The surface covered by this nanobody, on a RidA family protein, consists of a long loop, the start of the helix that follows it, and a lysine on a second loop. It offers exposed backbone for hydrogen bonds and small nonpolar patches among charged side chains.

Target sequence: MVNSIYSKNLPTHENPIPHAAKVNNLIMSSAISGKDKNTGLYSPEKESQIKIAFKYFRELLASCNCSPQDVIKIDMFFQDKNDRTLVNKFWEETYPNINLRPARHSHQSALPKGCIFQITFTALKKD

Starting nanobody sequence: QVQLVESGGGSVQAGGSLRLSCAASGYTSSTYAMAWFRQAPGKGDERVAVIDLRNGATNYADSVKGRFTISQDNAKNTVYLQMNSLKPEDTALYYCASVSLISIAVLEYNWGQGTQVTVSS

Modelled complex:
């Protein structure tokens, strides 16, 4: 049976969806973006959006009783796929050990107005 | 240094409408959004509406969605808050703020003085 996870630390979705869903130890997130919780808007600077998205990524994992080490796949969605190299600084800060990185796949996608970047993740919590 | 002057407040009966204006001067290159906040007696501040000055994206508090509309007139450096279907719960001091990005993911707000809105039963 699916358990929905809503995190008070992340912006509320416009659609009636949870931040993540869990079945046993398997966790899958909805879209995580760099929407500033205080304004409800996206920063005009790409690096600010990416930094905020990685902050929410870690906060949602914590709300799921997980850590970045439990993640096995990250899907990244870009308004402009050429921006995928901009995430590498934050990626390497989150996953410094090359042998412990999750799978990563970049997609080009139409995103909400002002949004340049989104993440979804799949995690398996270890017992 | 951004300076903000609100106008358009007043008293209205429930179900009525008001339009607030916020005239801005001195936008910096880092100013990218304008917001309306309100403070009701004995309550904290609530962000009511915000508009991205560059692309027109908006965000509203759940309490006002469908009733309030934020808009901008770039020629006059003015943002508006159209308030329809007003309720007594909307009674508050309404004030505008400019939002500037001063470093990576760090915001600065500049505040107006506010204009009073009173909604009677």
């Amino acid at each position: 049976m699916v358990n929905s996870i809503y995190s008070k630390n992340l912006p509320t979705h416009e659609n009636p969806i949870p931040h993540a869903a869990k079945v046993n130890n398997l966790i899958m997130s909805s879209a995580i973006s760099g929407k500033d919780k205080n304004t409800g808007l996206y920063s005009p600077e790409k690096e600010s959006q990416i930094k905020i998205a990685f902050k929410y990524f870690r906060e949602l994992l914590a709300s799921c009783n997980c850590s970045p080490q439990d993640v096995i796949k990250i899907d990244m969605f870009f308004q402009d796929k050429n921006d995928r190299t901009l995430v590498n600084k934050f990626w390497e800060e989150t996953y410094p050990n090359i042998n412990l990185r999750p799978a990563r796949h970049s997609h080009q996608s139409a995103l909400p107005k002002g949004c340049i970047f989104q993440i979804t993740f799949t995690a398996l919590k270890k017992d | 240094q951004v300076q903000l002057v609100e106008s358009g407040g007043g008293s209205v009966q429930a179900g009525g409408s008001l339009r607030l204006s916020c005239a801005a001067s001195g936008y910096t290159s880092s100013t990218y959004a304008m917001a309306w906040f309100r403070q009701a007696p004995g309550k904290g501040d609530e962000r009511v509406a915000v508009i991205d000055l560059r692309n027109g994206a908006t965000n509203y508090a759940d309490s006002v969605k469908g009733r309030f509309t934020i808009s901008q007139d770039n020629a006059k450096n003015t943002v508006y808050l159209q308030m329809n279907s007003l309720k007594p719960e909307d009674t508050a001091l309404y004030y505008c703020a400019s939002v500037s990005l001063i470093s990576i993911a760090v915001l600065e707000y500049n505040w107006g003085q506010g204009t009073q809105v009173t909604v009677s039963s």

The structures and binding effects described here are model predictions, and experiments might show something different. Numbering runs sequentially along each chain and follows no antibody scheme.

Initially, the binder's framework Arg47 hydrogen-bonds to the backbone of target Asn38 and Thr39, while its three binding loops, CDR1 to CDR3, supply most other contacts. Every change is in the binder, and each variant is compared with the parent sequence, the best design up to that point.

## Variant 1

Problem: What does Asn55Glu, which adds a negative charge to CDR2, do to binding?

Solution: It is predicted to diminish binding and is dropped. Asn55 packs against target Lys113, whereas Glu55 makes a backbone hydrogen bond to it but no salt bridge. Binder Ala57 also loses contact with that lysine, which new packing between binder Ile104 and target Lys51 apparently cannot offset.

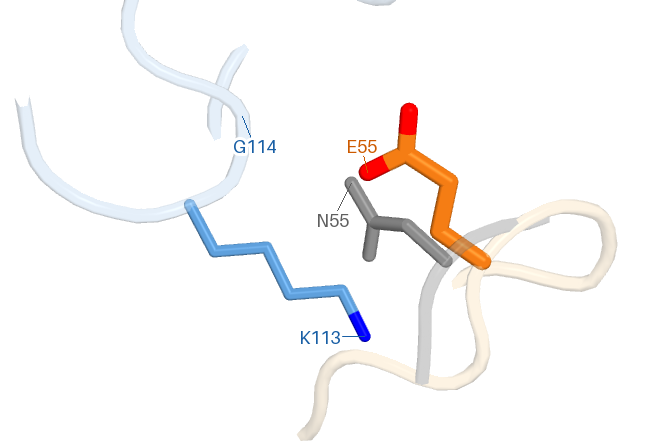
Asn55Glu beside target Lys113 and Gly114, with the old side chain gray, the new one orange and target residues blue. Here and below, any dashes link polar atoms that lie close in one sampled model; the discussion ignores those that don't recur across predictions.

## Variant 2

Problem: Does the single extra carbon of Val99Ile in CDR3 matter?

Solution: Predicted affinity increases, and Ile99 enters the parent sequence. Both side chains rest against target Thr39, so the larger one probably fills the space beside the threonine more fully.

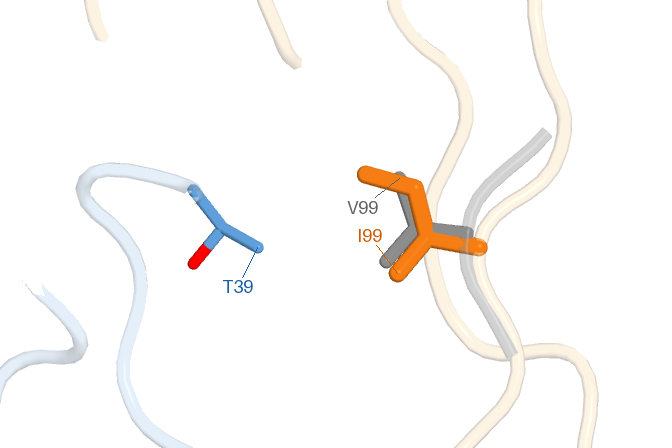
Val99Ile beside target Thr39.

## Variant 3

Problem: How do Tyr32Thr, Val50Tyr and Ile99Asn, one in each CDR, fare together?

Solution: They come out far behind in the prediction and are discarded. The parent residues touch target Pro44, Leu41 and Thr39, respectively, but the variant cannot be placed reliably. Lost nonpolar surface or crowding by the new tyrosine could be responsible.

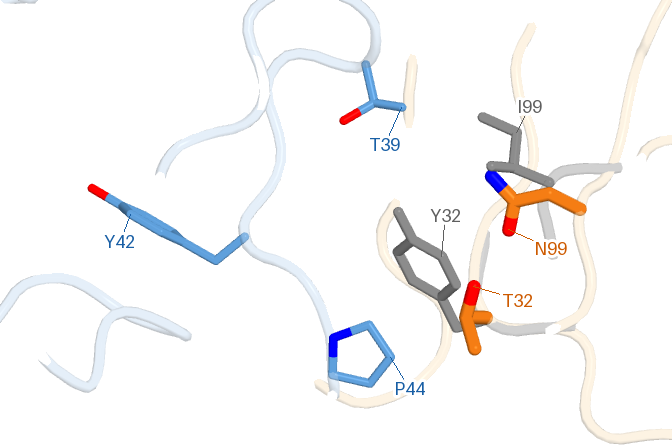
Tyr32Thr and Ile99Asn, overlaid on the parent's pose, near target Thr39, Tyr42 and Pro44.

## Variant 4

Problem: What follows when Ala57Ile enlarges a small CDR2 side chain?

Solution: The change is predicted to stabilize the complex and is kept. Like alanine, isoleucine lies against target Lys113, and it may cover more of the lysine's hydrocarbon stem. Binder Asn55 stops packing there, while binder Ala105 picks up packing against target Ser48.

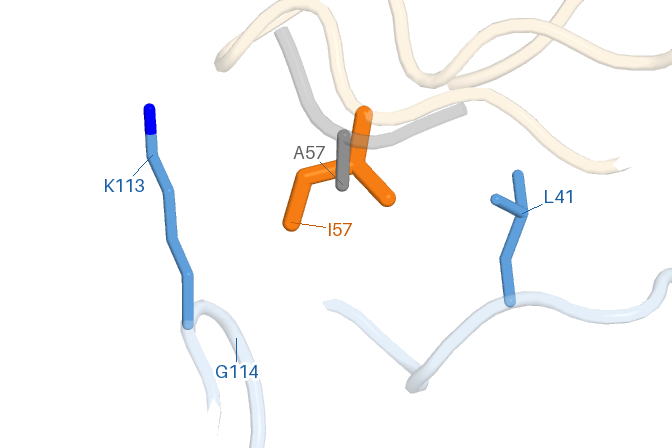
Ala57Ile with target Leu41, Lys113 and Gly114.

## Variant 5

Problem: What happens when CDR2 takes Val50Leu, Asp52Asn and Arg54Leu at once?

Solution: There is a large predicted loss, so the parent sequence stands. Binder Val50 and Asp52 normally meet target Leu41, and binder Arg54 meets target Pro44. The variant removes two charges and adds bulk at position 50, but without a dependable bound structure the cause stays open.

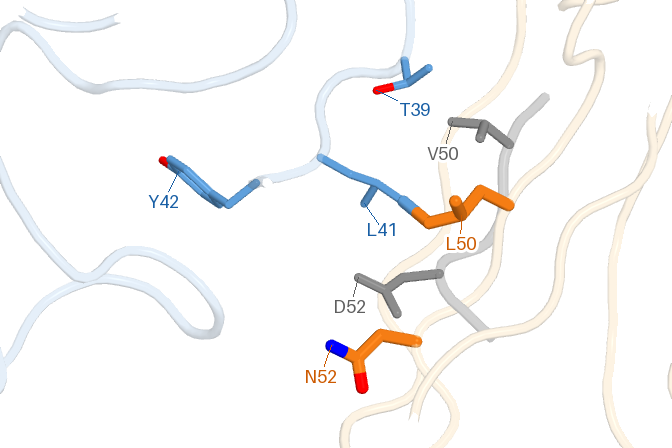
Val50Leu and Asp52Asn near target Thr39, Leu41 and Tyr42.

## Variant 6

Problem: How does the design respond to a polar amide in CDR3, through Leu107Asn?

Solution: Predicted affinity decreases sharply, and leucine stays. Leu107 only grazes target Asp36 and Thr39, yet with asparagine the binding arrangement becomes uncertain. Such light contacts do not explain the result; perhaps leucine supports the shape of CDR3.

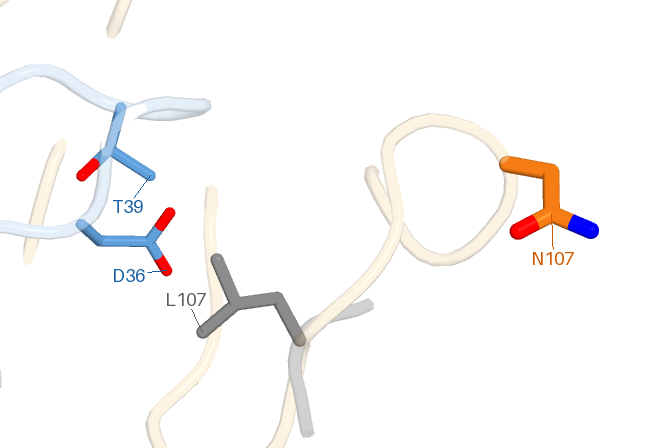
Leu107Asn, overlaid on the parent's pose, near target Asp36 and Thr39.

## Variant 7

Problem: What comes of combining Val50Leu in CDR2 with Ile104Asp and Leu107Trp in CDR3?

Solution: The set is predicted to destabilize the complex greatly and is rejected. No clear binding mode emerges. Binder Ile104 lies against target Glu47 and Lys51, so aspartate might sacrifice packing and repel the glutamate, though either accompanying change could matter as much.

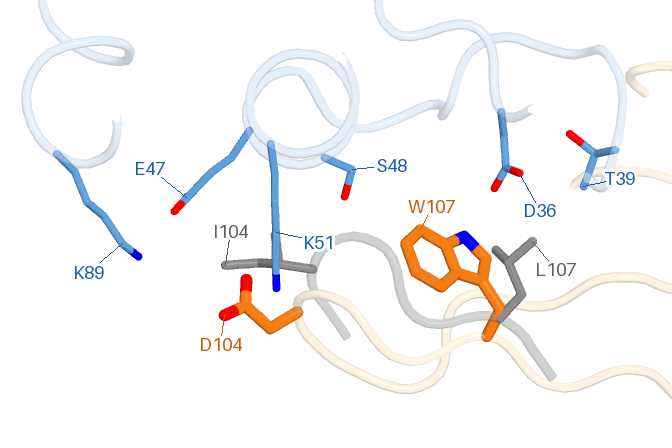
Ile104Asp and Leu107Trp, overlaid on the parent's pose, with target Asp36, Thr39, Glu47 and Lys51.

## Variant 8

Problem: Where does Asn55Glu in CDR2, joined by Ile104Arg and Leu107Tyr in CDR3, leave the design?

Solution: It falls far behind in the prediction, and nothing is kept. In the parent, Asn55 has a backbone hydrogen bond to target Lys113, Ile104 meets the target helix and Leu107 brushes the long loop. The variant's contacts cannot be trusted, and although Asn55Glu is unfavorable alone in an earlier parent, its share here is unknown.

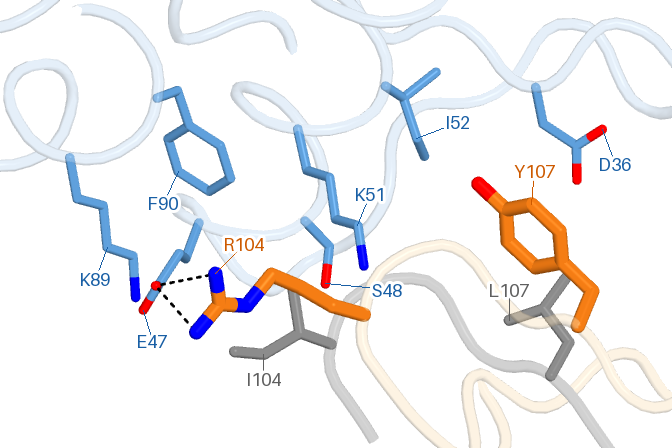
Ile104Arg and Leu107Tyr with target Asp36, Glu47, Ser48 and Lys51.

## Variant 9

Problem: What is the effect of a positive charge in CDR3, from Leu107Arg alone?

Solution: It is predicted to diminish binding severely and is set aside. Leucine's light touch on target Asp36 and Thr39 gives way to an uncertain placement. Arginine could in principle pair with the aspartate but, like asparagine, may be unable to fill leucine's structural role.

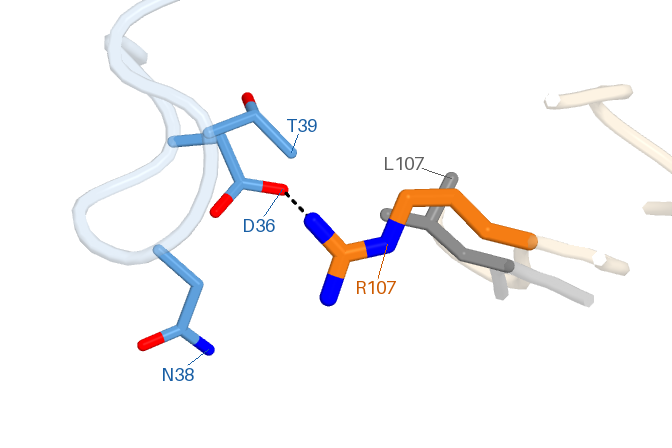
Leu107Arg near target Asp36, Asn38 and Thr39.

## Variant 10

Problem: Does removing a methyl group from CDR3, with Ala105Gly, make a difference?

Solution: It brings a predicted loss, so alanine remains. Glycine keeps the backbone hydrogen bond to target Ser48 but loses the packing against target Ser48 and Ile52. The methyl likely helps seat CDR3 on the helix, and glycine may also loosen the loop.

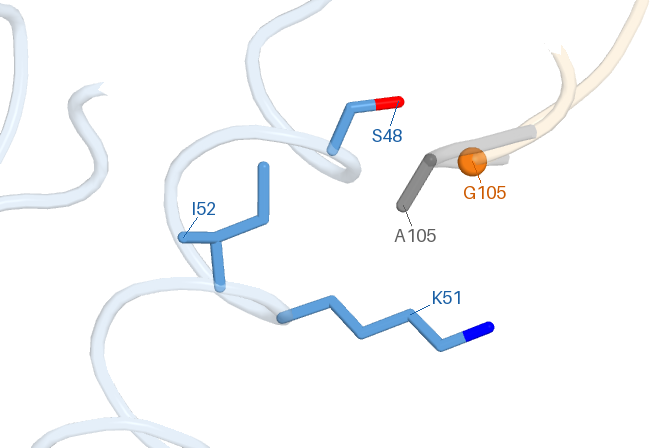
Ala105Gly with target Ser48, Lys51 and Ile52.

## Variant 11

Problem: What results from Arg54Ile, Ile57Asn and Asn59Asp together in CDR2?

Solution: They are predicted to boost binding, and all three join the parent sequence. Asn57 preserves packing against target Lys113 and adds a hydrogen bond to its backbone. Ile54 only skims target Pro44, where arginine packs, and Asp59 stays against target Gly40 but lacks asparagine's hydrogen bond to that backbone. The new bond may outweigh these losses, but no change is tested alone.

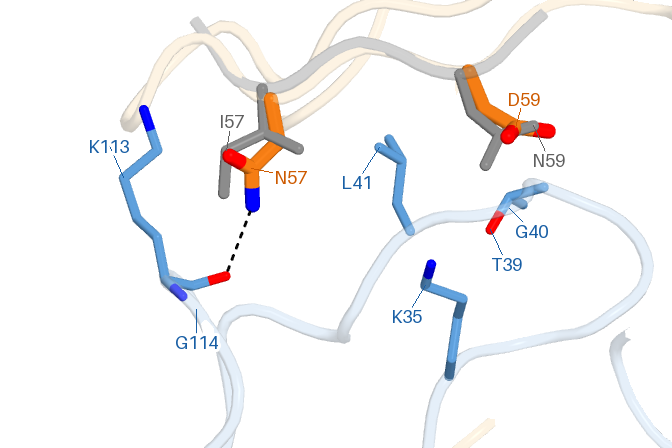
Ile57Asn and Asn59Asp near target Gly40, Leu41 and Lys113.

## Variant 12

Problem: How does a smaller, more polar CDR3 residue, from Ile104Thr, perform?

Solution: Predicted affinity is about the same, and the parent sequence is retained. Threonine keeps isoleucine's contact with target Glu47 but not with target Lys51, suggesting that the latter contributes little.

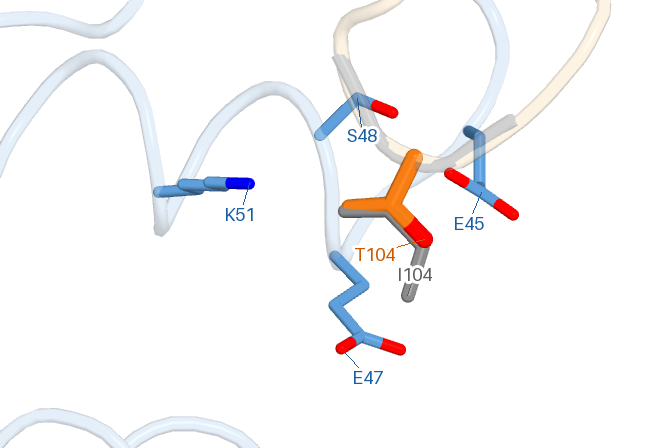
Ile104Thr with target Glu45, Glu47, Ser48 and Lys51.

## Variant 13

Problem: What if Ile104Val shortens the same side chain but leaves it nonpolar?

Solution: The variant comes out roughly level in the prediction and is not adopted. Valine reaches both target Glu47 and Lys51, so isoleucine's extra carbon seems dispensable.

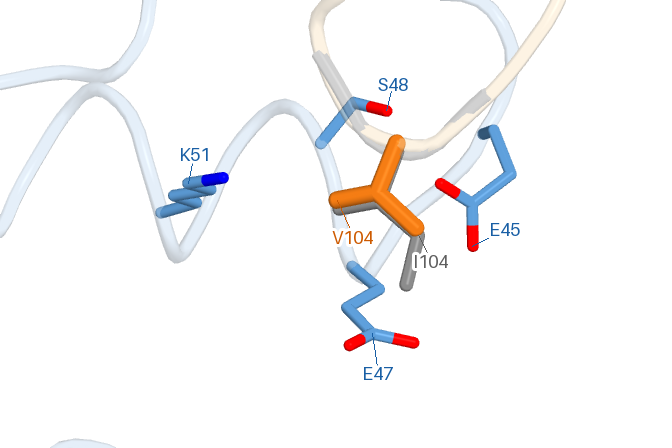
Ile104Val with target Glu45, Glu47, Ser48 and Lys51.

## Variant 14

Problem: What does a long, flexible side chain do in CDR1, with Ala33Met?

Solution: It is predicted to destabilize the complex strongly and is discarded. Ala33 sits just within reach of target Leu41, while the methionine variant has no well-defined bound position. There may be room here only for a small residue.

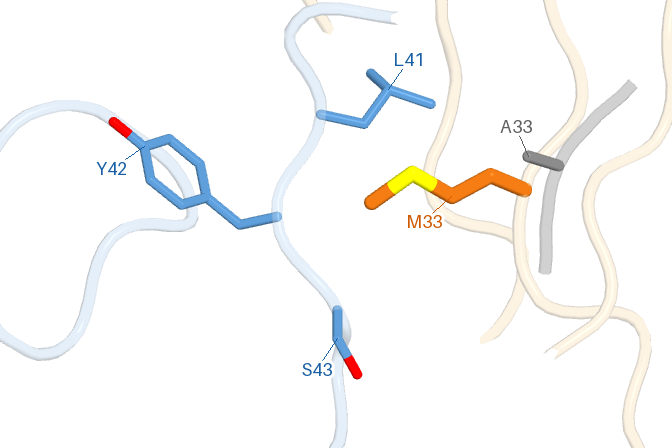
Ala33Met near target Leu41, Tyr42 and Ser43.

## Variant 15

Problem: How does Leu107Arg fare now that the parent sequence has a different CDR2?

Solution: The predicted loss is again large, and leucine is retained. This time arginine packs against target Asp36, Asn38 and Thr39 and forms a salt bridge with the aspartate, which leucine hardly reaches. These added contacts do not account for the outcome, again hinting at a role for leucine within the binder.

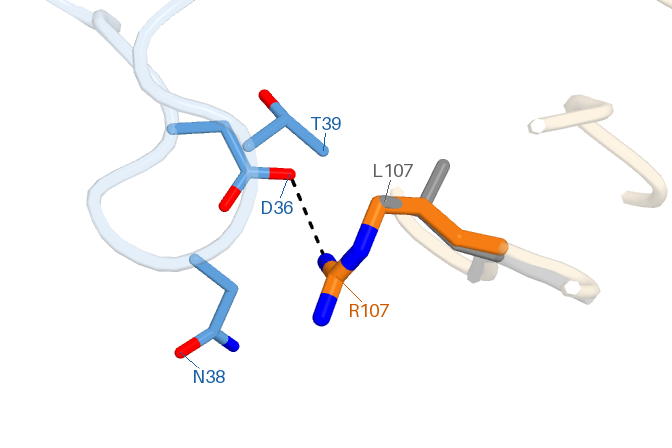
Leu107Arg beside target Asp36, Asn38 and Thr39.

## Variant 16

Problem: What happens when Leu101Gln makes another CDR3 position polar?

Solution: Predicted binding is essentially unchanged, and the parent sequence stays. Glutamine keeps leucine's contact with target Glu45, adds packing against target Pro44 and hydrogen-bonds to target Ser43. Binder Ile104 takes over the packing and backbone hydrogen bond at target Ser48 from binder Ala105, which also loses target Ile52. Gains and losses appear to cancel.

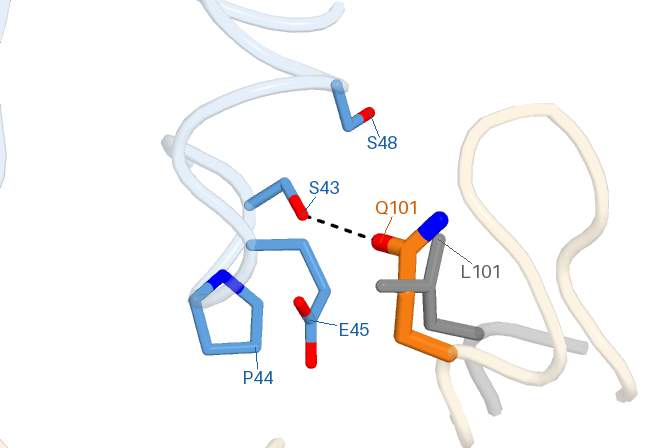
Leu101Gln with target Ser43, Pro44, Glu45 and Ser48.

## Variant 17

Problem: How do Tyr32His, Asp59Glu and Leu101Arg, spread over the three CDRs, affect the design?

Solution: Predicted affinity decreases steeply, and none is carried forward. The parent residues contact target Pro44, Gly40 and Glu45, respectively, whereas the variant finds no convincing fit. Disturbing several points along one target loop may be too much, but the effects cannot be separated.

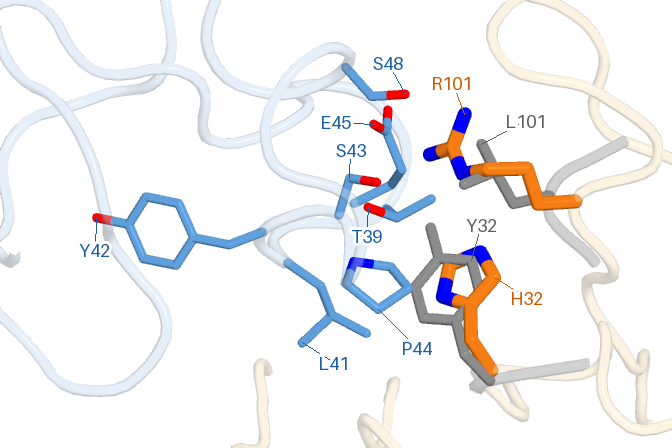
Leu101Arg and Tyr32His, overlaid on the parent's pose, near target Ser43, Pro44 and Glu45.

## Variant 18

Problem: What does exchanging an amide for an acid in CDR2, through Asn57Asp, do?

Solution: The variant comes out behind in the prediction, so asparagine stays. Aspartate still packs against target Lys113, but a salt bridge replaces the hydrogen bond to its backbone. An exposed charge pair, competing with water, may be worth less than that bond.

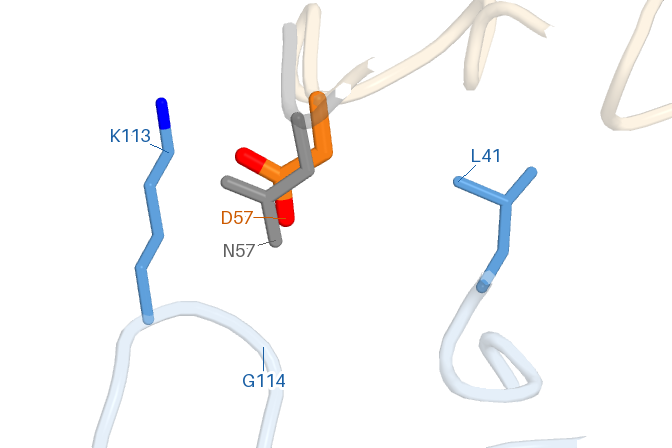
Asn57Asp with target Leu41, Lys113 and Gly114.

## What this target wants

The best design is variant 11, which carries Arg54Ile, Ala57Asn, Asn59Asp and Val99Ile relative to the start. It comes out far ahead of the starting nanobody in the prediction, with a confidently modelled interface.

Final sequence: QVQLVESGGGSVQAGGSLRLSCAASGYTSSTYAMAWFRQAPGKGDERVAVIDLINGNTDYADSVKGRFTISQDNAKNTVYLQMNSLKPEDTALYYCASISLISIAVLEYNWGQGTQVTVSS

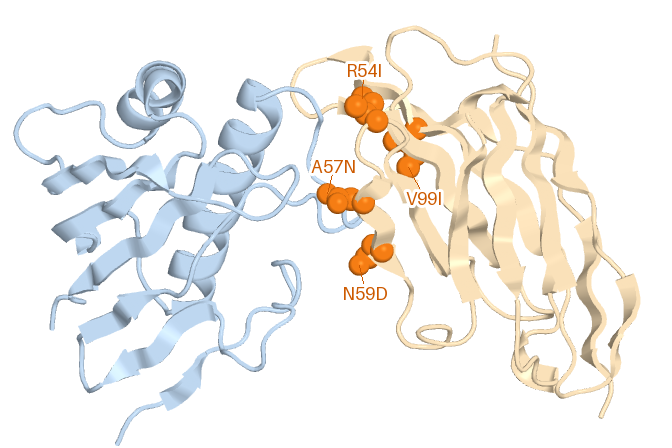
The final complex, with the target pale blue, the binder pale orange and side chains that differ from the start as orange spheres.

Along the target's long loop, the predictions favor close, largely nonpolar packing: binder Ile99 on target Thr39, binder Val50 and Asp52 on target Leu41, and binder Tyr32 on target Pro44. Binder Arg47 hydrogen-bonds to this loop's backbone, and binder Asp59 rests on target Gly40. At target Lys113, they favor hydrogen bonds involving the backbone, made by binder Asn55 and Asn57, with asparagine preferred to the acid tried at each position.

Against the target helix, the predictions favor the methyl of binder Ala105 over glycine. Nearby there is more freedom, since binder position 104 accepts isoleucine, valine or threonine, and position 101 accepts leucine or glutamine.

The predictions argue against methionine's bulk at binder position 33 and against polar or charged replacements for binder Leu107, although both parent residues scarcely meet the target. They also caution against choosing a residue merely for a salt bridge, since the new bridges from binder positions 57 and 107 both accompany predicted losses.